# Mutating a nanobody against a GIY-YIG domain-containing protein

The target is a GIY-YIG domain-containing protein from Alphaproteobacteria.

Target sequence: MPVQAGFVYVIGCADARGYVTYVGWTVDLDRRLARHNAGTGAKSTRGRVWSLLYAERLGDRRAAMSREWNLKRDRALRRRLALAAQGLG

Starting nanobody, numbered sequentially along the chain: EVQLVESGGGVVQPGGSLRLSCAASGFTSSIAMMGWYRQAAGIERELIASIILGGVENYVDSVKGRFTISRDNSENTMYLQMNSLRAEDTGLYYCASLSAVRGGLGSRFTEYWGQGTLVTVSS

Predicted structure:
């Protein structure tokens, strides 16, 4: 039977101290992204306007959570995404 | 409306090569990511390669060094070059695009999928 898909995502924002990224997961990407920009997503994302840099669809919540854990630690990919978003890639 | 059409699948012996194409039409400037998903029998689709803003490529470990994702200069066709194919690469290969309006998160997020192209690796 169908299992609800999960998503992992990376959002980015220009900041006075540089470009920052945030990695998260969700089962409803539209709702989750709206919460980040409304200030109800996570403490670290409050007060900023975020752009979607990357997303993946995964088969379920567990896959999305596992991928999020790995993606948070992939500093090379996150840096390449940040550079590309700034036109420096 | 965005449409994605895969081609290039077929039957190949282990160690062989195939090149998949994903022809896209109806794209605006709102594409955030394109990628290839693979579905083996009885398994959910899994992302195997993606290419995104600025040409950033991402691969799962099982295909690194064997598969290469690329886009043409017009960015309307995406390719997956598959070398050193193995029996476990057998499956239905889907092209996907994930699109959102750049610069804002108030826009709708949309997934686009092709119909899939079958790759069979058998001796």
């Amino acid at each position: 039977m169908p299992v609800q898909a999960g998503f992992v995502y990376v959002i980015g924002c220009a900041d006075a101290r540089g470009y920052v990224t945030y990695v998260g997961w969700t089962v409803d990407l539209d709702r989750r992204l709206a919460r980040h920009n409304a200030g109800t997503g996570a403490k670290s994302t409050r007060g900023r306007v975020w752009s979607l840099l990357y997303a993946e669809r995964l088969g379920d919540r567990r896959a999305a959570m596992s991928r999020e854990w790995n993606l948070k630690r992939d500093r090379a990919l996150r840096r390449r995404l940040a550079l590309a978003a700034q036109g420096l890639g | 409306e965005v449409q994605l059409v895969e081609s290039g699948g077929g039957v190949v012996q282990p160690g062989g090569s195939l090149r998949l194409s994903c022809a896209a039409s109806g794209f605006t400037s709102s594409i955030a990511m394109m990628g290839w998903y693979r579905q083996a029998a009885g398994i959910e689709r899994e992302l195997i390669a993606s290419i995104i803003l600025g040409g950033v490529e991402n691969y799962v470990d099982s295909v690194k060094g064997r598969f290469t994702i690329s886009r043409d200069n017009s960015e309307n066709t995406m390719y997956l070059q598959m070398n050193s194919l193995r029996a476990e690469d057998t499956g239905l290969y889907y092209c996907a695009s994930l699109s959102a309006v750049r610069g804002g998160l108030g826009s709708r997020f949309t997934e686009y999928w092709g119909q899939g192209t079958l790759v069979t690796v058998s001796s």

None of these nanobodies has been made or assayed; their structures and binding effects are all predictions.

## Round 1: N58→Y and E111→I

Mutating the nanobody with N58→Y and E111→I is predicted to impair binding, so the starting design remains the reference, the best design so far. In that design, N58 in CDR2 hydrogen-bonds to target Y54 and E56, while E111 in CDR3 lies against target F7 and forms a salt bridge with target R57. The variant cannot be placed reliably on the target. Isoleucine cannot form a salt bridge, which is one plausible cost.

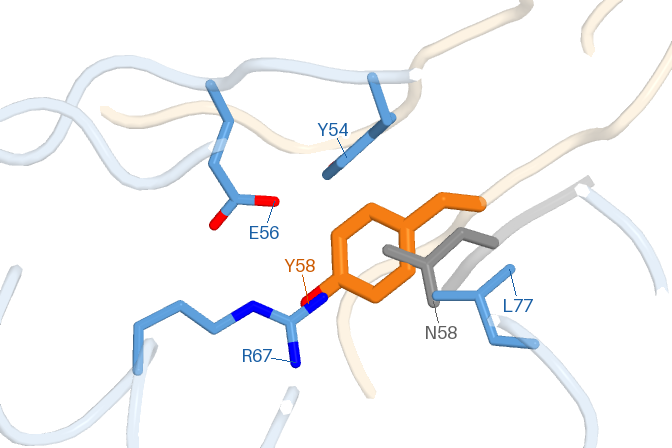
N58→Y near target Y54, E56, R67 and L77, with the old side chain gray, the new one orange and target residues blue. Here and below, any dashes link polar atoms that lie close in one sampled model; only those that persist from model to model count as bonds in the text.

## Round 2: L98→V and G103→T

With L98→V and G103→T, predicted affinity is lower, and both are dropped. In the reference CDR3, L98 rests on the target strand at A55 and E56, whereas G103 has no lasting contact. The new pose is uncertain. Valine may be too short to reach the strand, or threonine may restrict a loop that needs glycine's flexibility.

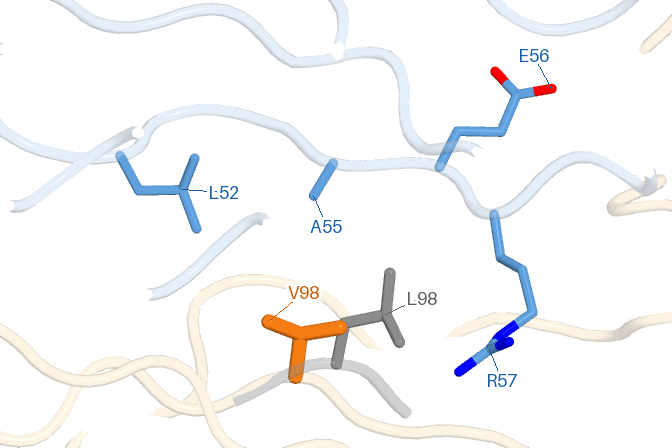
L98→V beside target L52, A55, E56 and R57.

## Round 3: S50→V and L105→N

The pair S50→V and L105→N is predicted to be very harmful and is discarded. Nanobody S50 hydrogen-bonds to target Y54, while nanobody L105 has no consistent partner. Valine replaces the serine's small polar side chain with a branched, nonpolar one that may fit poorly, but there is no dependable pose to confirm this.

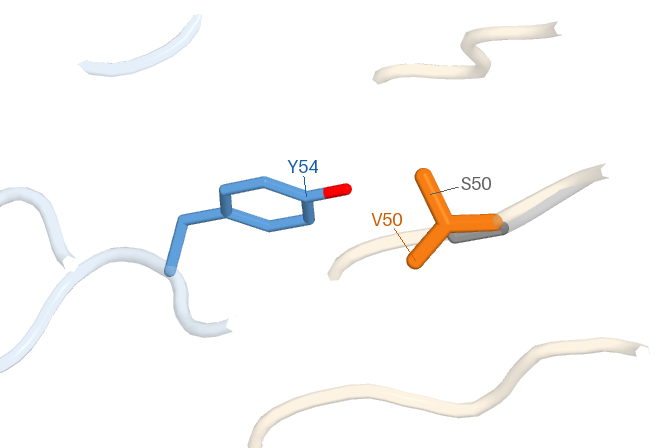
S50→V near target Y54, with the variant overlaid on the earlier design's pose.

## Round 4: I52→T and L98→Y

A variant carrying I52→T and L98→Y is predicted to bind far better, and it becomes the reference. In CDR2, I52 sits against target Y54 and L81, whereas the smaller threonine only grazes target L53 and L81. In CDR3, Y98 keeps leucine's contact with target A55 but not with E56.

Elsewhere, nanobody M33 reaches target A55, nanobody S50 loses its hydrogen bond to target Y54, and framework W113 leaves target R57. Shrinking one side chain while enlarging another may let the nanobody settle differently, though the contacts do not explain so large a gain.

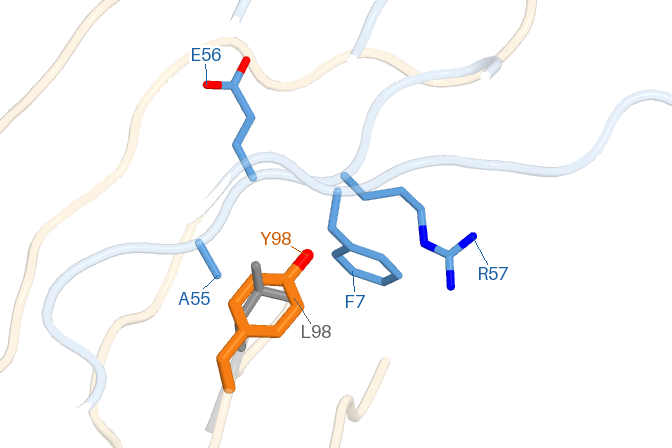
L98→Y among target F7, A55, E56 and R57.

## Round 5: G54→Y and E57→T

Together, G54→Y and E57→T are predicted to be harmless but of no clear benefit, so the reference stands. Nanobody G54 only brushes target A84, and tyrosine extends over both A84 and A85. Nanobody position 57 hydrogen-bonds to target R80 through its backbone, which probably explains why that bond survives the change of side chain.

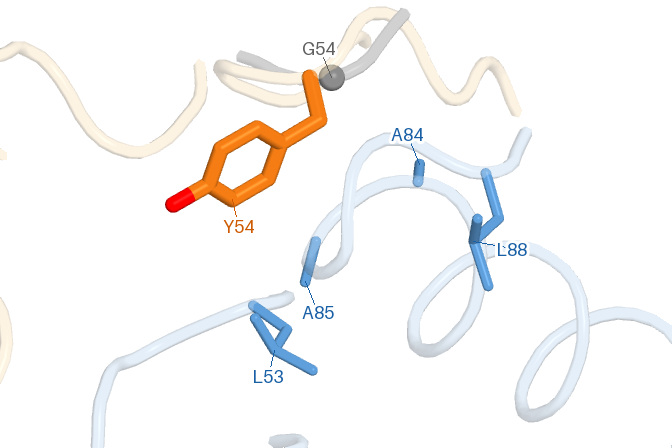
G54→Y near target L53, A84, A85 and L88.

## Round 6: L53→R and N58→L

Predicted affinity is higher with L53→R and N58→L, and both join the reference. Nanobody L53 has no stable contact by this stage, but arginine reaches target L88, perhaps using the hydrocarbon part of its long side chain. Nanobody N58 now leans on target L77 without its original hydrogen bonds, and leucine touches both L77 and target Y54. Either mutation could help by covering more hydrophobic surface.

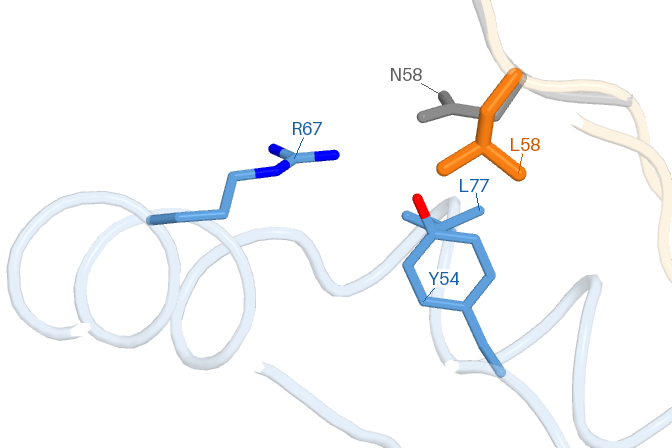
N58→L beside target Y54, R67 and L77.

## Round 7: V56→Y and R108→N

Introducing V56→Y and R108→N is predicted to impair binding severely, and neither is kept. Nanobody V56 nestles against target R80 and L81, and tyrosine adds L77. However, the salt bridge from nanobody R108 to target D30 gives way to a faint contact from neutral asparagine. The backbone bond to target R80 also disappears, as do the contacts of nanobody R53 and A100. Lost charge pairing and crowding in CDR2 may both contribute.

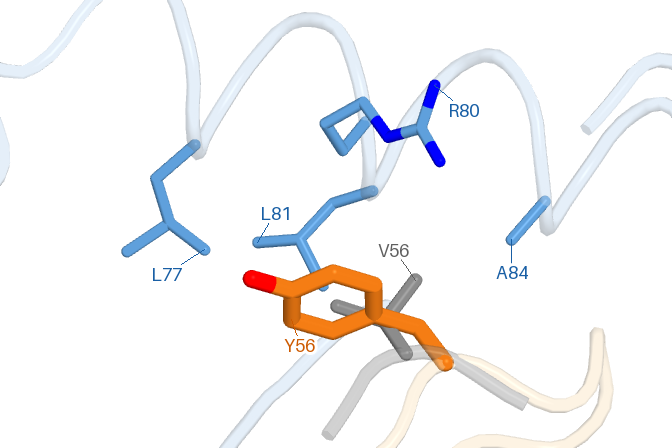
V56→Y against target L77, R80, L81 and A84.

## Round 8: G54→Y and E111→D

The variant with G54→Y and E111→D is predicted to bind worse and is set aside. The new tyrosine again covers target A84 and A85. Aspartate keeps the salt bridge to target R57 but no longer lies along that side chain, and nanobody F109 loses target F7, among other shifts. Since G54→Y is tolerated in round 5, the shorter acid is the likelier cause, although the reference has changed in between.

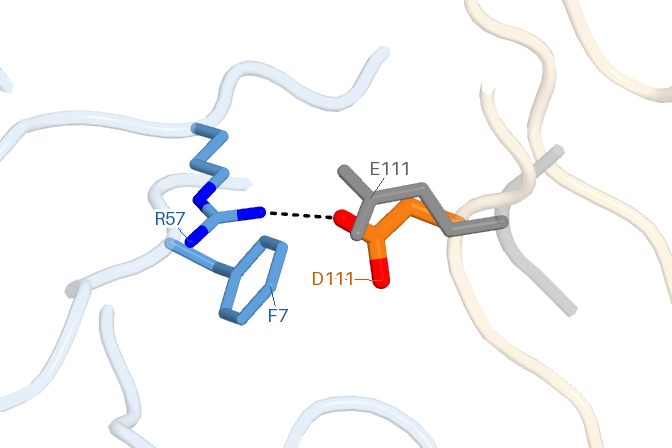
E111→D next to target F7 and R57.

## Round 9: V56→M and F109→V

Predicted affinity is essentially unchanged by V56→M and F109→V, so the reference stays. Methionine adds target L77 to valine's contacts. Nanobody F109 spreads over target F7, L29, D30, L33 and L52, and its backbone hydrogen-bonds to D30. V109 retains all of this except F7, suggesting that this largely hydrophobic patch does not require an aromatic ring.

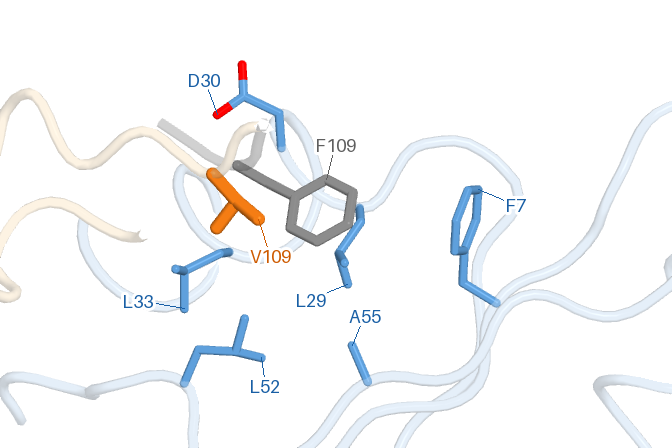
F109→V among target F7, L29, D30, L33, L52 and A55.

## Round 10: V56→F and F109→L

Combining V56→F with F109→L is predicted to be strongly harmful, and the pair is dropped. Nanobody F56 touches target L77, R80 and L81, as methionine does. Nanobody L109 keeps target L33, L52 and the backbone bond to D30, but withdraws from F7 and L29. The contacts alone hardly explain the contrast with round 9. Possibly a rigid ring at nanobody position 56 fits the target helix less easily than a flexible chain.

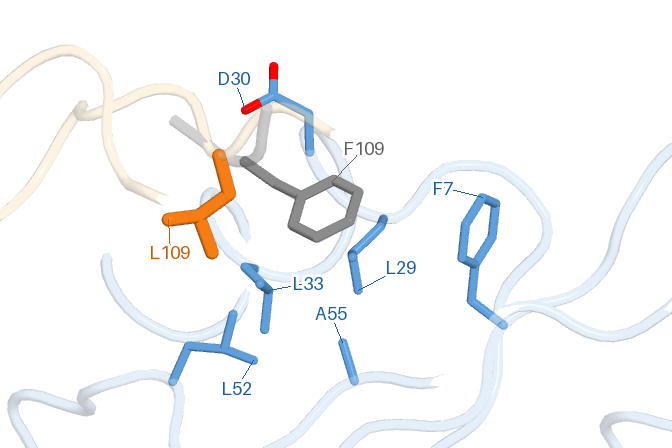
F109→L with target F7, L29, D30, L33, L52 and A55.

## Round 11: G54→S and R108→K

G54→S with R108→K lowers predicted affinity, leaving the reference in place. Serine makes firmer contact with target A84 than glycine does. Lysine still touches target D30 but forms no salt bridge, and nanobody F109 no longer rests against that aspartate. Positive charge alone may be insufficient here, as arginine offers longer reach and a flat guanidinium group well suited to a carboxylate.

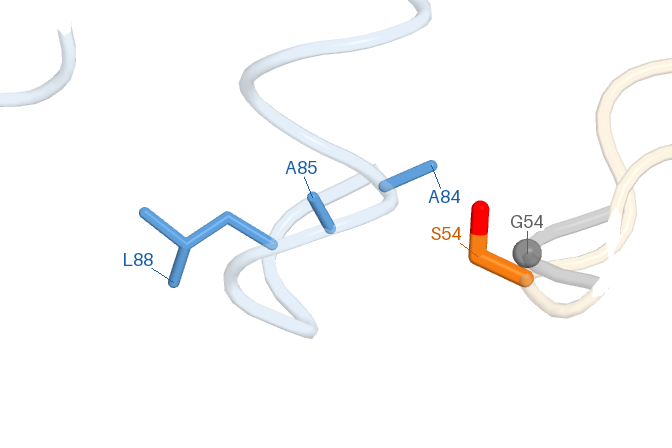
G54→S near target A84, A85 and L88.

## Round 12: Y98→E and R108→H

With Y98→E and R108→H, the nanobody is predicted to bind much worse, and both are rejected. In the reference, nanobody Y98 lightly touches target F7, A55 and R57, while R108 pairs with target D30. No trustworthy pose emerges for the variant. Glutamate may put a charge on partly nonpolar surface, and histidine, shorter and mostly neutral, is probably a poor substitute for arginine.

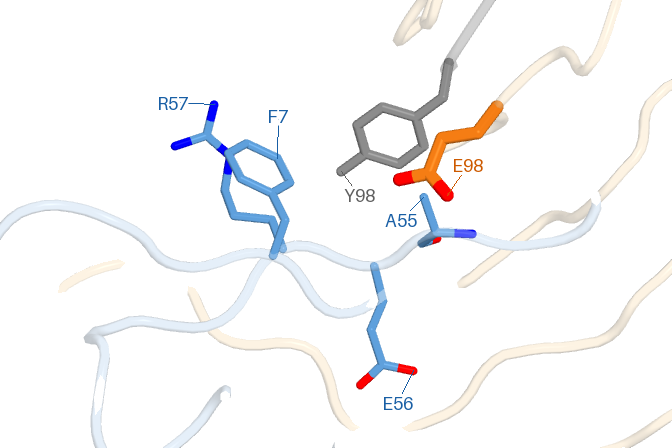
Y98→E near target F7, A55, E56 and R57.

## Round 13: E57→Y and F109→L

The mutations E57→Y and F109→L are predicted to impair binding and are not carried forward. Nanobody Y57 preserves the backbone bond to target R80, while L109 again loses target F7 and L29. That recurring loss casts suspicion on leucine, though it is not tested alone. The steeper drop in round 10 is consistent with an added penalty from V56→F.

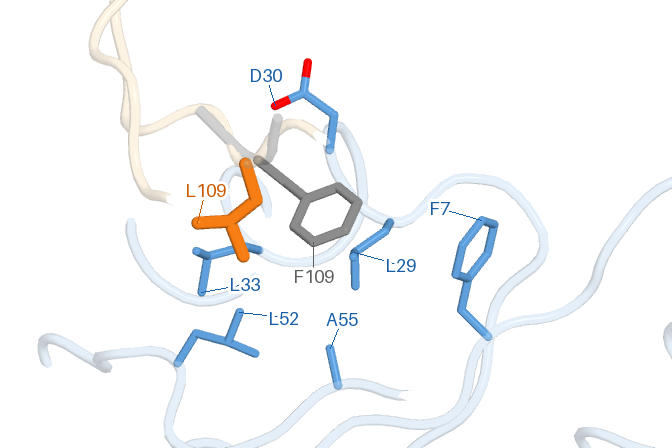
F109→L beside target F7, L29, D30, L33, L52 and A55.

## Round 14: A32→T and F109→S

The combination of A32→T and F109→S is predicted to be harmless, roughly matching the reference without replacing it. In CDR1, threonine loosens alanine's contact with target L52. Serine gives up phenylalanine's packing and backbone bond, and merely skims target D30.

Nanobody Y98 and T110 both pick up target L29, which may compensate. Lost contact at nanobody position 109 therefore cannot by itself explain the leucine results.

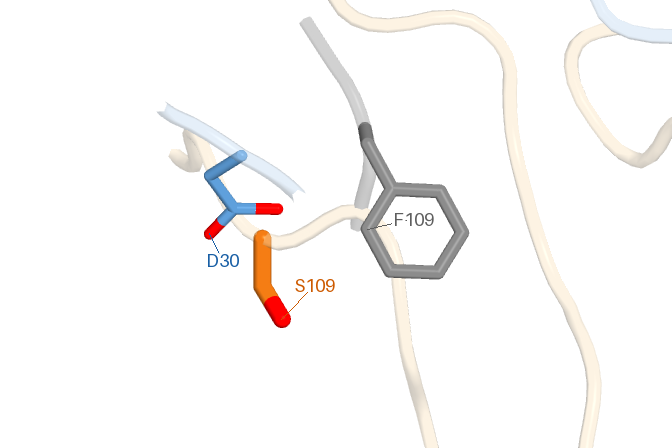
F109→S near target D30, with the old nanobody overlaid on the new pose.

## Round 15: R108→K and T110→P

Predicted affinity is far lower after R108→K and T110→P, so the reference holds. Nanobody R108 supplies the salt bridge to target D30, while T110 has no regular target contact. The variant's placement is unreliable. Lysine may again fail to bridge, and proline, which constrains the backbone, could distort CDR3 between F109 and E111.

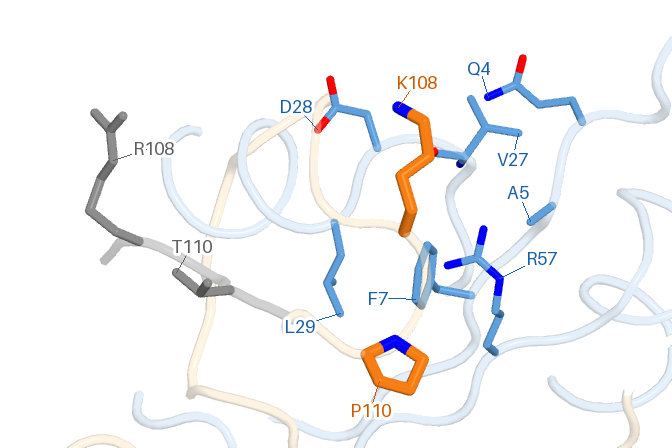
R108→K and T110→P near target F7, D28, L29 and R57, with the variant overlaid on the earlier design's pose.

## Round 16: S50→Y and V56→P

Pairing S50→Y with V56→P is predicted to impair binding greatly, and neither is retained. Where serine hardly reaches target Y54, the new tyrosine lies against it and hydrogen-bonds to the backbone of target A55. Proline adds target A84 to valine's contacts, although nanobody R53 loses target L88. These mostly richer contacts do not account for the result; crowding or backbone strain might.

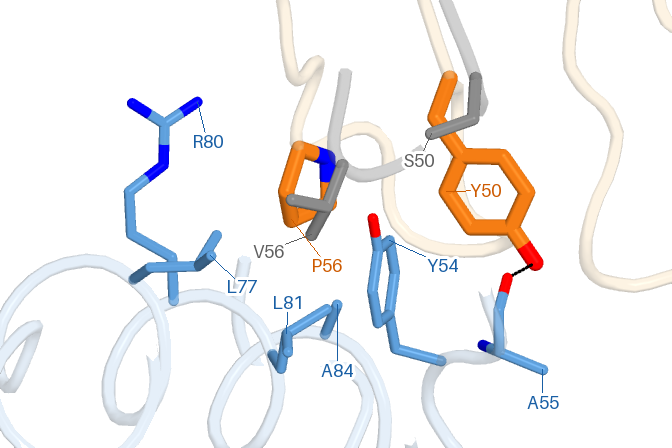
S50→Y and V56→P among target Y54, A55, L77, R80, L81 and A84.

## Round 17: A32→V and L58→T

A32→V together with L58→T is predicted to be helpful, and the variant becomes the reference. Valine maintains alanine's contact with target L52 and offers it more nonpolar surface. Threonine keeps target L77 but releases target Y54, and nanobody Y98 settles against target A55. A closer fit along the target strand is plausible, but neither mutation can be credited separately.

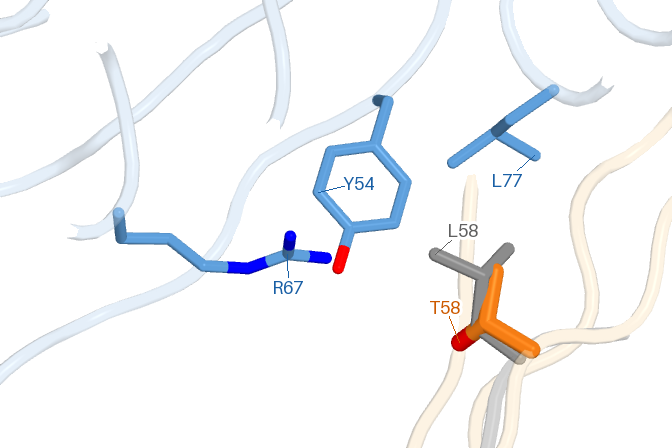
L58→T beside target Y54, R67 and L77.

## What this target wants from a binder

The best design overall comes from round 17 and is predicted to bind far better than the start, with a confidently modelled interface. It carries A32→V, I52→T, L53→R, N58→T and L98→Y.

Final nanobody: EVQLVESGGGVVQPGGSLRLSCAASGFTSSIVMMGWYRQAAGIERELIASITRGGVETYVDSVKGRFTISRDNSENTMYLQMNSLRAEDTGLYYCASYSAVRGGLGSRFTEYWGQGTLVTVSS

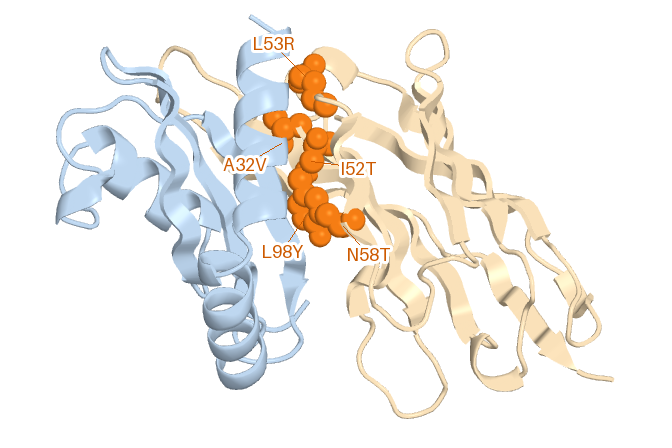
The final complex, with the target pale blue, the nanobody pale orange and side chains that differ from the start as orange spheres.

Because the mutations come in pairs, preferences at single positions are inferences. The predictions favor hydrophobic or aromatic cover for the target strand at L52, Y54 and A55, supplied by nanobody V32, M33, Y98 and A100. Framework L47 and Y37 continue along it to target E56 and R57.

In CDR2, they favor small threonines at 52 and 58, an arginine at 53 that reaches target L88, and valine or flexible methionine at 56 against target R80 and L81. In CDR3, they favor arginine at 108 for target D30 and glutamate at 111 for target R57; every variant replacing either has lower predicted affinity. Nanobody F109 covers a broad hydrophobic patch, yet variants with valine or serine there hold level, while those with leucine fall behind.

On the nanobody, the predictions argue against rings at 56, including proline, as well as valine or tyrosine at 50, valine or glutamate at 98, and proline at 110. Extra bulk at 54 shows no benefit. Overall, they favor keeping the salt bridges and matching side-chain size to each site over simply adding contacts.